# Design review: a nanobody against a nucleotide pyrophosphohydrolase

The target is a (deoxy)nucleoside triphosphate pyrophosphohydrolase from Saccharicrinis aurantiacus, possibly a single domain of the full protein.

Target sequence: MNEIHVSCAIIIKNDKILLAQRSINMQHPLLFEFPGGKIEENESPEESIQREIIEELSCTITIHEKLPLFRHNYNNRAIVLHPFICHIKTGTAVNLEHRQIVWSEFNKLSTFEWVEADIAIYEYLTEKYTTLKNECFKDDY

Starting nanobody: EVQLVESGGGLVQAGGSLRLSCVASGIDISTRVMAWYRQPPGNERDWVATIYRDETGYADSVKGRFTVSRDNAKNTLYLQMNSLEPEDTATYYCWDRKNKIWGQGTLVTVSS

Backbone model:
């Protein structure tokens, strides 16, 4: 079975996550996904996601955390997703390649119609959101 | 009950044309994301074309040769296939994304 490695970015701003809707001309048309793309030869997953976000959203990101890899099998290939929790470093996200981009609250991710490969990632995020918020509030007051 | 019934397949020589039809019942296709897929012999189903309202999208392998359209009065989805190649040989399926329902398929065989 062929493996295709894809990077994706979970861009968080103001407690919301950036989602991208695939265009009608893409495979899996009109479904929502995390922005990203195929990792190229001689490119690390980190280099890939930095490049993809510039190409798709015209902004730069800082990677905060690398999440576990997620594997999704189609009949003739596997997609191995490399998800990164990110923050915007410079610029503002501008939709360059998708039908639209949407900033969603964590608790509303399930209301979107998702690319099948990305479902496990958003489910992981919704289960872990309380943990992430608690770590941000671990102050010694 | 939702049903999708494809027709119009057959044997055609390379370079020829066919028009496939998908008659829908139990849904109103005018408001739906509808698609054509195809399954070559011994292979997986591949996306061919999508229509949603006034928008259409195509796989690169068929762009410029295939046209998806619909007739809302007849609740029928069409796929016009021109300049057919042997690689287009497949069973063609109509698909309603919302209900995740497929038709039974119509076979297209393109001979060289």
């Amino acid at each position: 079975m062929n493996e295709i490695h894809v990077s994706c970015a979970i861009i968080i701003k103001n407690d919301k996550i950036l989602l991208a809707q695939r265009s009608i001309n893409m495979q899996h048309p009109l479904l929502f996904e995390f922005p990203g793309g195929k990792i190229e030869e001689n490119e690390s997953p980190e280099e890939s996601i930095q490049r993809e976000i510039i190409e798709e959203l015209s902004c730069t990101i800082t990677i905060h955390e690398k999440l576990p890899l997620f594997r999704h099998n189609y009949n003739n290939r596997a997609i191995v997703l490399h998800p990164f929790i990110c923050h915007i470093k410079t610029g503002t996200a501008v939709n360059l390649e998708h039908r639209q981009i949407v900033w969603s609250e964590f608790n509303k991710l399930s209301t979107f119609e998702w690319v099948e490969a990305d479902i496990a990632i958003y489910e992981y995020l919704t289960e872990k959101y309380t943990t992430l918020k608690n770590e941000c509030f671990k102050d010694d007051y | 009950e939702v049903q999708l019934v494809e027709s119009g397949g057959g044997l055609v020589q390379a370079g020829g044309s066919l028009r496939l039809s998908c008659v829908a019942s139990g849904i109103d296709i005018s408001t739906r994301v509808m698609a054509w897929y195809r399954q070559p012999p011994g292979n997986e189903r591949d996306w061919v074309a999508t229509i949603y309202r006034d928008e259409t999208g195509y796989a690169d392998s068929v762009k410029g040769r295939f046209t998806v359209s619909r007739d809302n009065a007849k609740n029928t989805l069409y796929l016009q296939m021109n300049s057919l190649e042997p690689e287009d040989t497949a069973t063609y399926y109509c698909w309603d994304r919302k209900n995740k329902i497929w038709g039974q398929g119509t076979l297209v065989t393109v001979s060289s």

The site centers on the target's Ile24 to Pro29 loop and the strand residues Leu30 and Leu31. Around them lie Tyr74 to Arg77, Arg99, Glu113, Trp114 and the helical Glu116.

Every structure and outcome here is a model's prediction, with no laboratory measurement behind it. Each candidate mutates the reference, meaning the best design so far, and is compared with it. Its mutations are dropped unless it becomes the reference. Numbering runs sequentially along each chain, not by an antibody scheme.

## CDR2 and the target's Ile24 loop

According to the structural model, T50K+T56R+Y58F decreases binding. In the starting CDR2, Thr50 rests on the target's Ile24 and Pro29, while Thr56 and Tyr58 only graze that loop. The candidate has no reliable pose, but a long, charged lysine may fit poorly against these nonpolar residues.

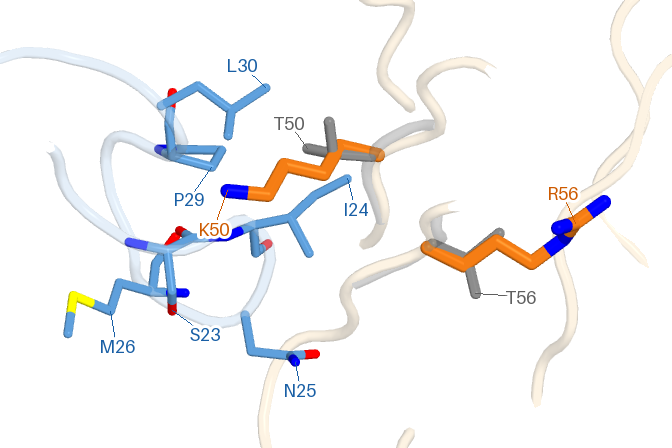
T50K and T56R overlaid on the reference pose near the target's Ile24, Asn25 and Pro29, with old side chains gray, new ones orange and target residues blue. Here and below, any dashes link polar atoms that lie close in one sampled model; some don't hold up in repeat predictions, and the text doesn't count them.

For T50S+G57K+R97P, the prediction is much stronger binding, and this becomes the reference. The pose shifts: Ser50 hydrogen-bonds to the backbone of the target's Ile24, and Lys57 lies against Ile24 and Asn25. In CDR3, Pro97 gives up arginine's salt bridge to the target's Glu113 and its other contacts, and simply packs against Pro29. A closer fit from compact side chains at 50 and 97 may outweigh the lost charge pair, though no mutation is isolated.

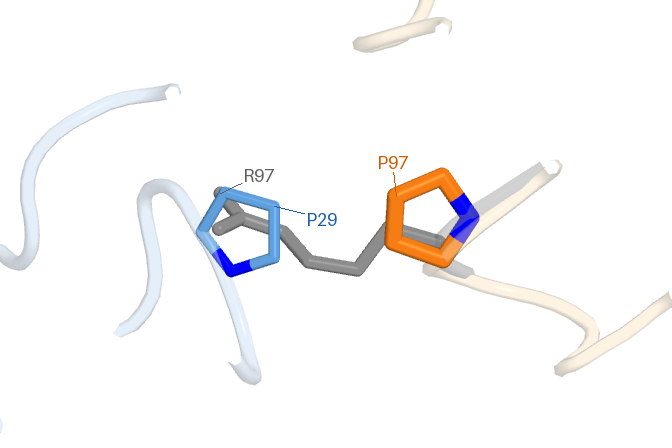
R97P beside the target's Pro29.

The predicted effect of S50L+Y52F+T56K is strongly unfavorable. Leucine adds bulk and cannot make Ser50's hydrogen bond, while phenylalanine strips the hydroxyl from Tyr52, which sits on the target's Ile24 and Leu30. With no dependable pose, neither loss can be separated from the lysine at peripheral position 56.

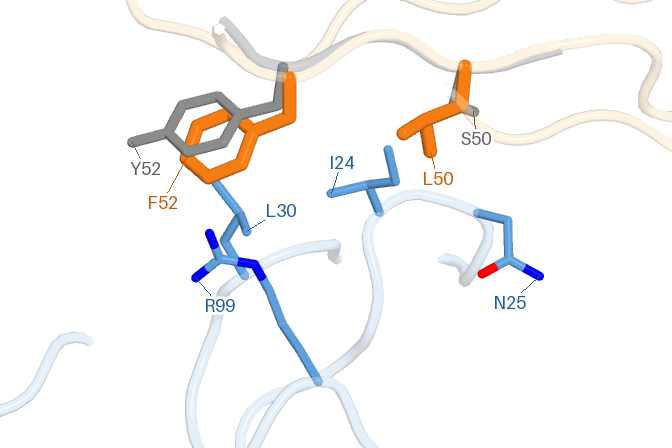
S50L and Y52F overlaid near the target's Ile24, Leu30 and Arg99.

In the model, Y52V+T56I+K100S weakens binding. The nanobody docks differently, with Val52 meeting the target's Leu96 instead of Ile24 and Leu30. Ile56 and CDR3's Ser100 lose the faint contacts of their predecessors. The tyrosine ring may help hold the reference orientation.

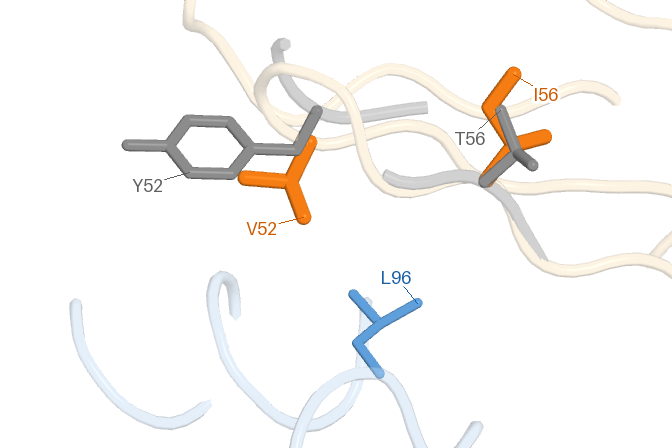
Y52V and T56I, with the target's Leu96.

## CDR1, CDR3 and the target's Leu30 and Leu31

T31I+K57G+K98F is predicted to enhance binding and becomes the reference. CDR3's Lys98 only brushed the target's Glu113, whereas Phe98 packs on Leu30, Leu31 and Glu113. Covering two leucines with an aromatic ring is a plausible source of the gain, though it is not tested alone. Position 31 in CDR1 stays out of steady contact, and 57 returns to a lightly touching glycine. As the pose shifts, Ser50 loses its hydrogen bond and framework Tyr37 gains one to the backbone of the target's His28.

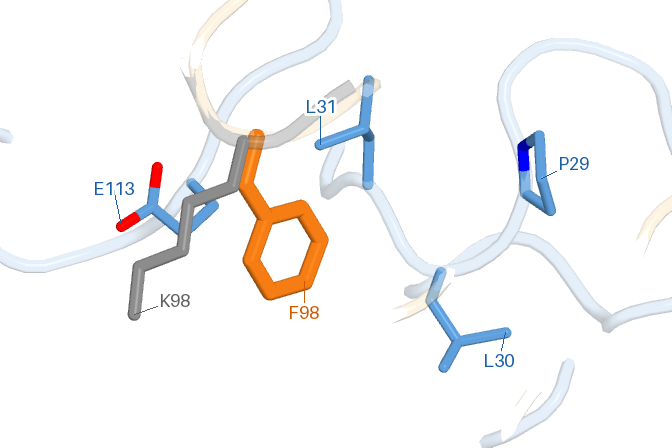
K98F beside the target's Leu30, Leu31 and Glu113.

The computed effect of Y52M+F98I on binding is very unfavorable. Met52 still reaches the target's Leu30, but Ile98 keeps only Glu113 and leaves both leucines. Hydrophobicity alone appears insufficient at 98, although losing the ring at 52 may also matter.

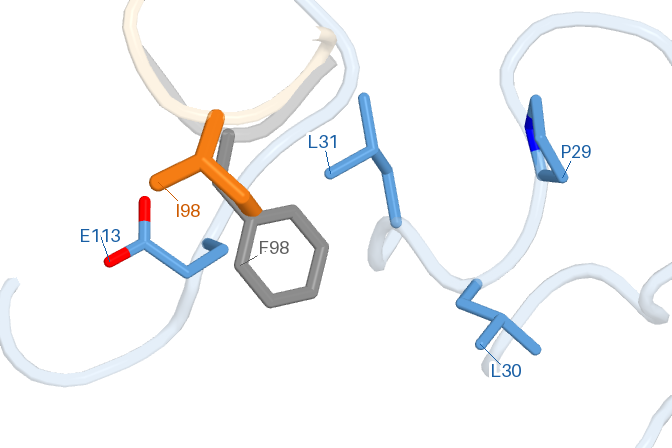
F98I near the target's Leu30, Leu31 and Glu113.

The model has V33I+S50D+P97V decreasing binding. In a different pose, all three positions leave the target's Pro29. CDR1's Ile33 spreads across the target's Leu30 to Phe32 and makes a backbone hydrogen bond to Glu113, Asp50 forms a salt bridge with Arg99, and Val97 meets both leucines. These attractive contacts apparently do not make up for the arrangement they replace.

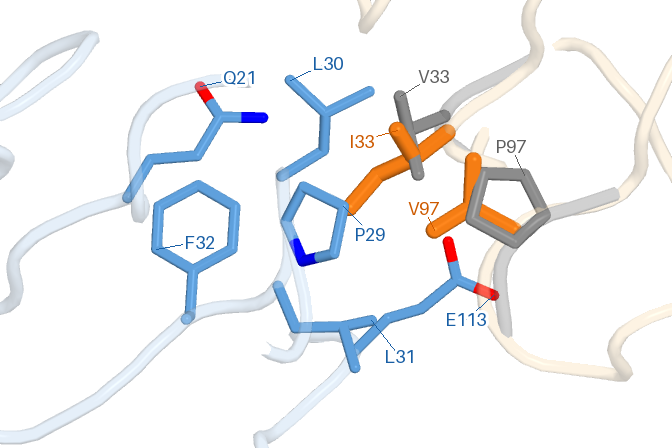
V33I and P97V near the target's Pro29, Leu30, Leu31 and Glu113.

## The rim of the interface

For R32H+I51R, the prediction is stronger binding, and both mutations enter the reference. The contacts do not explain it: position 32 in CDR1 has no steady contact either way, and 51 in CDR2 just skims the target's Ile24 with either side chain. An indirect effect on loop shape is possible.

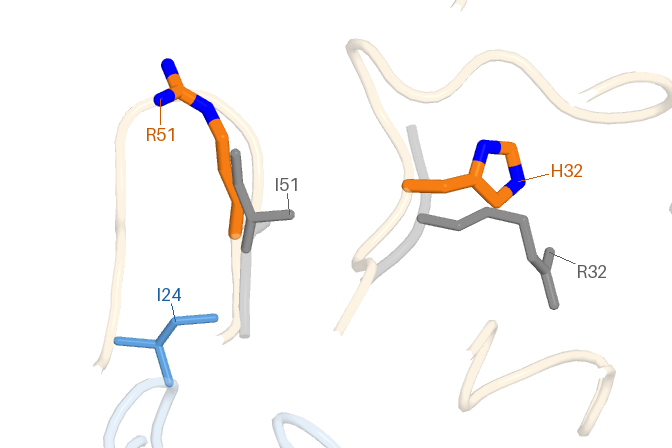
I51R and R32H, with the target's Ile24.

The expected effect of S50T+F98E+K100S is strongly unfavorable, and no credible pose emerges. Glu98 would put a negative charge by the target's leucines and Glu113. Ser100 shortens a lysine that in this reference hydrogen-bonds to the backbone of the target's Trp114 and packs on Glu116. Thr50 also adds a methyl group beside the loop.

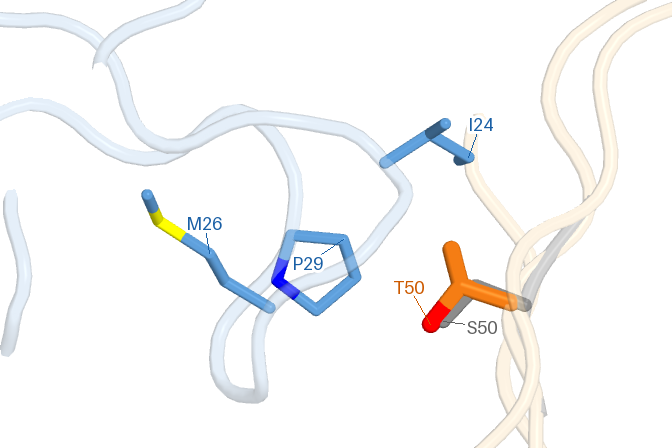
S50T overlaid near the target's Ile24, Met26 and Pro29.

According to the model, R51E+T56N sharply decreases binding. Both CDR2 positions keep the same glancing contacts with the target's loop, so the interface offers no clear explanation. The charge reversal at 51 may act indirectly.

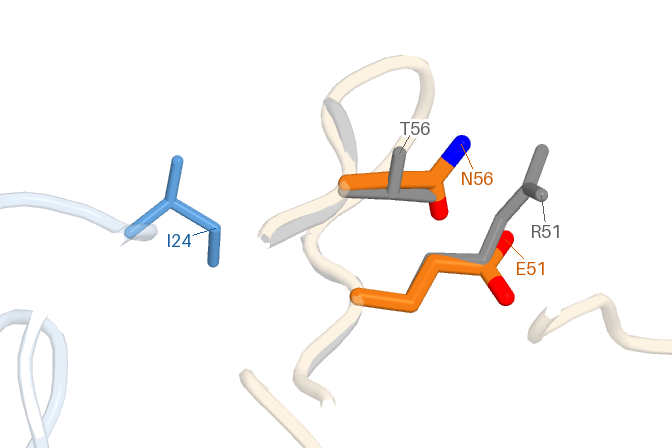
T56N and R51E near the target's Ile24.

T56V+G57A+K100Y is predicted to reduce binding greatly. Val56 remains marginal, Ala57 presses closer to the target's Ile24 and Asn25, and Tyr100 adds packing on Leu31 and a hydrogen bond to the Glu116 backbone. However, framework Trp47 loses the target's Met26 and Gln27, and CDR2's Glu55 loses Ile24. Gains at the edge may come at the cost of the grip on the loop.

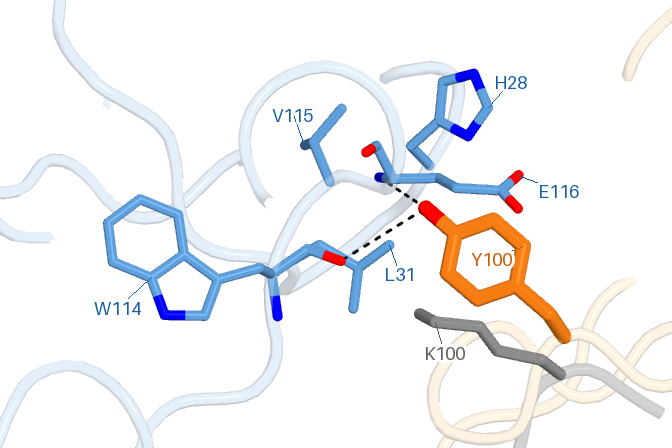
K100Y beside the target's Leu31, Trp114 and Glu116.

## The target's Pro29 to Leu31 patch and Arg99

The modelled effect of E55D+F98Y on binding is highly unfavorable, with no trustworthy pose. Both changes are conservative. Still, aspartate may be too short for Glu55's salt bridge to the target's Arg99, and tyrosine brings a hydroxyl to the ring covering the leucines.

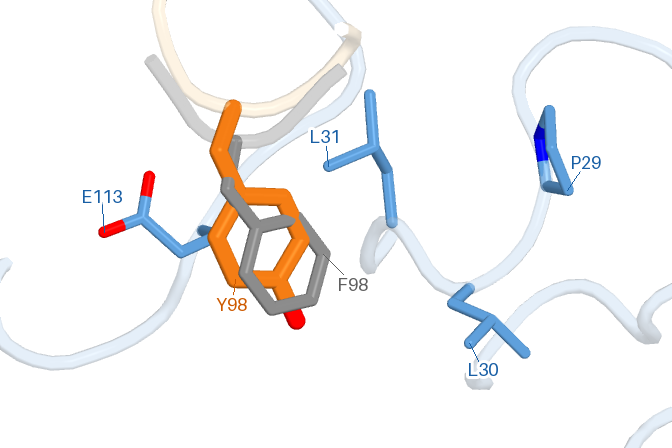
F98Y near the target's Leu30, Leu31 and Glu113.

In the model, S50T+F98K decreases binding substantially, and the pose is unresolved. Both restore starting residues, so neither rules out a pose in itself. Here they probably undo part of the fit, by removing the ring from the target's leucines and adding bulk against Ile24 and Pro29.

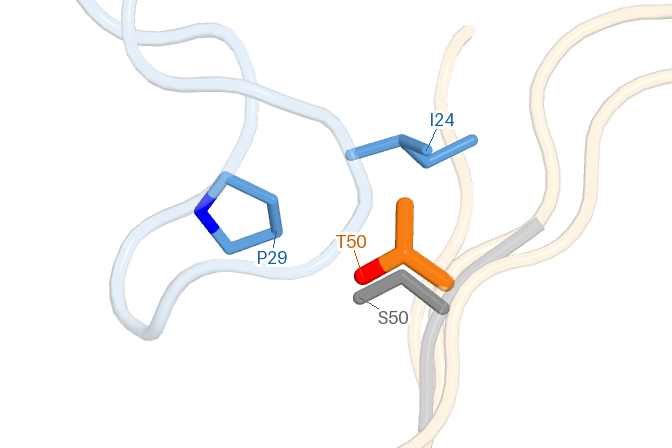
S50T beside the target's Ile24 and Pro29.

For R51K+P97K, the prediction is much weaker binding, without a reliable pose. Position 51 keeps its charge, while a flexible lysine replaces the rigid proline that packs on the target's Pro29 and Leu31. That nonpolar contact is the likelier casualty.

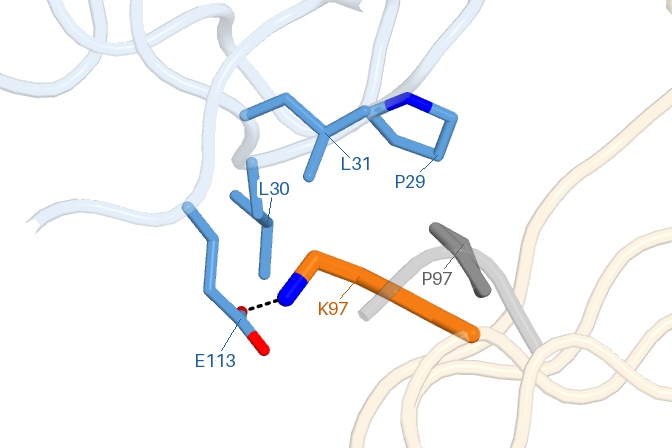
P97K near the target's Pro29, Leu30 and Leu31.

The predicted effect of E55P+P97A+F98W is strongly unfavorable, and the model cannot place the nanobody with confidence. Pro55 cannot pair with the target's Arg99, Ala97 relaxes the CDR3 backbone, and Trp98 may be too large for the space by the leucines. Any of these could contribute.

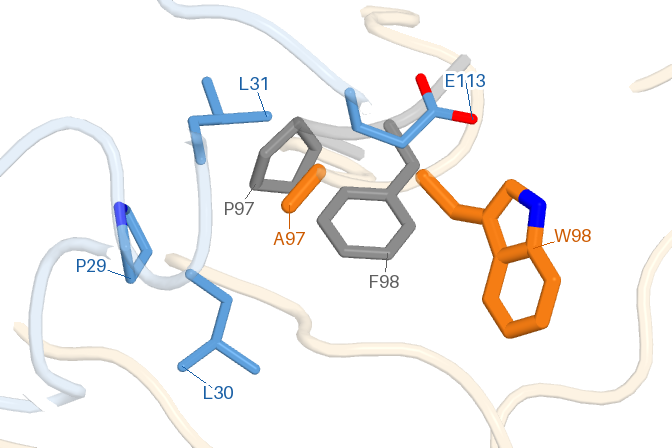
F98W and P97A overlaid near the target's Pro29, Leu30, Leu31 and Glu113.

According to the model, E55I+P97Y greatly decreases binding and yields no dependable pose. Isoleucine could suit the target's Ile24 but forfeits the salt bridge to Arg99. Tyrosine may crowd Pro29 and Leu31 where the compact proline fits.

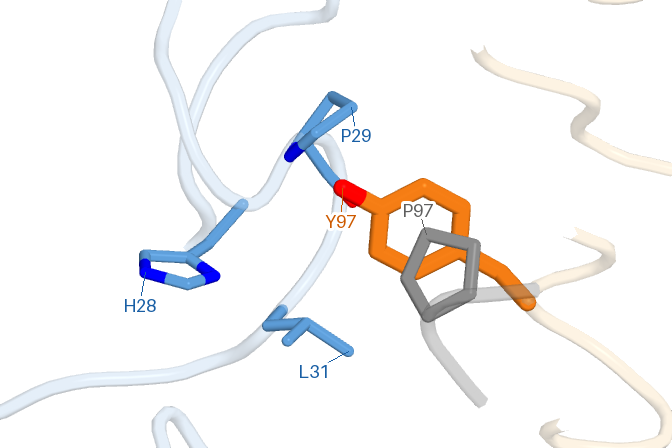
P97Y near the target's His28, Pro29 and Leu31.

R51A+Y52I+G57T is predicted to bind far more weakly, with its pose uncertain. Ile52 removes the ring that lies on the target's Leu30 and Arg99, a plausible cost. Ala51 and Thr57 alter the edge of CDR2 beside Ile24, and their share is unknown.

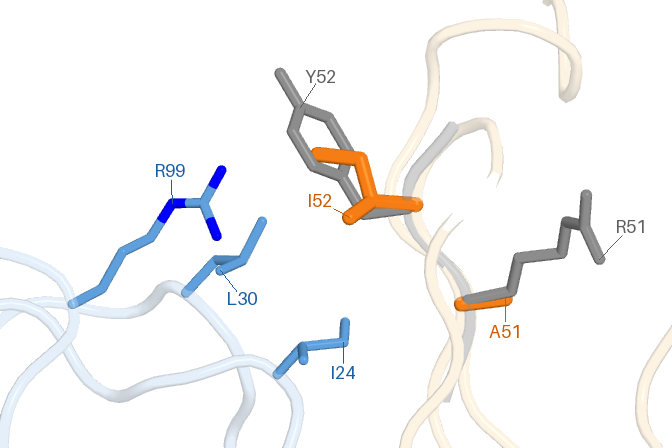
Y52I and R51A overlaid near the target's Ile24, Leu30 and Arg99.

## What the target wants

The best design is T31I+R32H+T50S+I51R+R97P+K98F. It is predicted to bind far better than the starting nanobody, with a confidently modelled interface.

Its sequence: EVQLVESGGGLVQAGGSLRLSCVASGIDISIHVMAWYRQPPGNERDWVASRYRDETGYADSVKGRFTVSRDNAKNTLYLQMNSLEPEDTATYYCWDPFNKIWGQGTLVTVSS

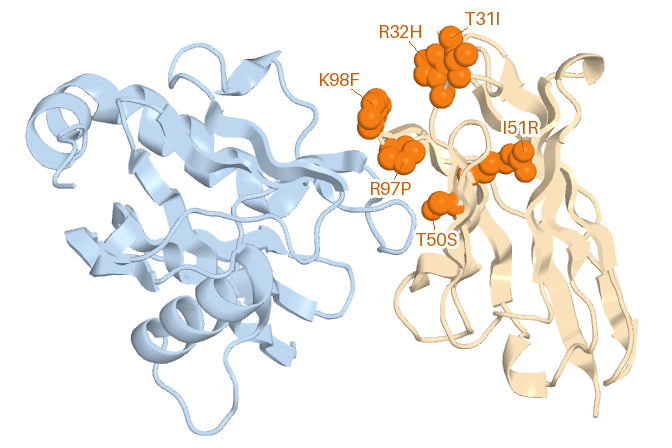
The whole complex, with the target pale blue, the nanobody pale orange and side chains that differ from the start as orange spheres.

The predictions favor close, mostly nonpolar cover of the target's Pro29, Leu30 and Leu31. The nanobody supplies this with Val33, a compact proline at 97, phenylalanine at 98 and a tyrosine ring at 52. A small serine at 50 fits against the target's Ile24 and Pro29.

Around that core, the predictions favor glutamate at 55 to reach the target's Arg99, and lysine at 100 by its Trp114 and Glu116. Three framework residues, never mutated here, also contribute: Tyr37 bonds to the backbone of the target's His28, Trp47 covers Asn25 to Gln27, and Glu44 bonds to the backbone of Asn75 to Arg77. Ile31, His32 and Arg51 arrive with predicted gains, but have no clear role in the contacts.

The predictions argue against larger side chains at 50, nonaromatic residues at 52, and replacing Glu55, Pro97 or Phe98, even with close relatives. Extra contacts that disturb the hold on the target's loop are also disfavored. Because every candidate combines mutations, each preference for a single position remains an inference.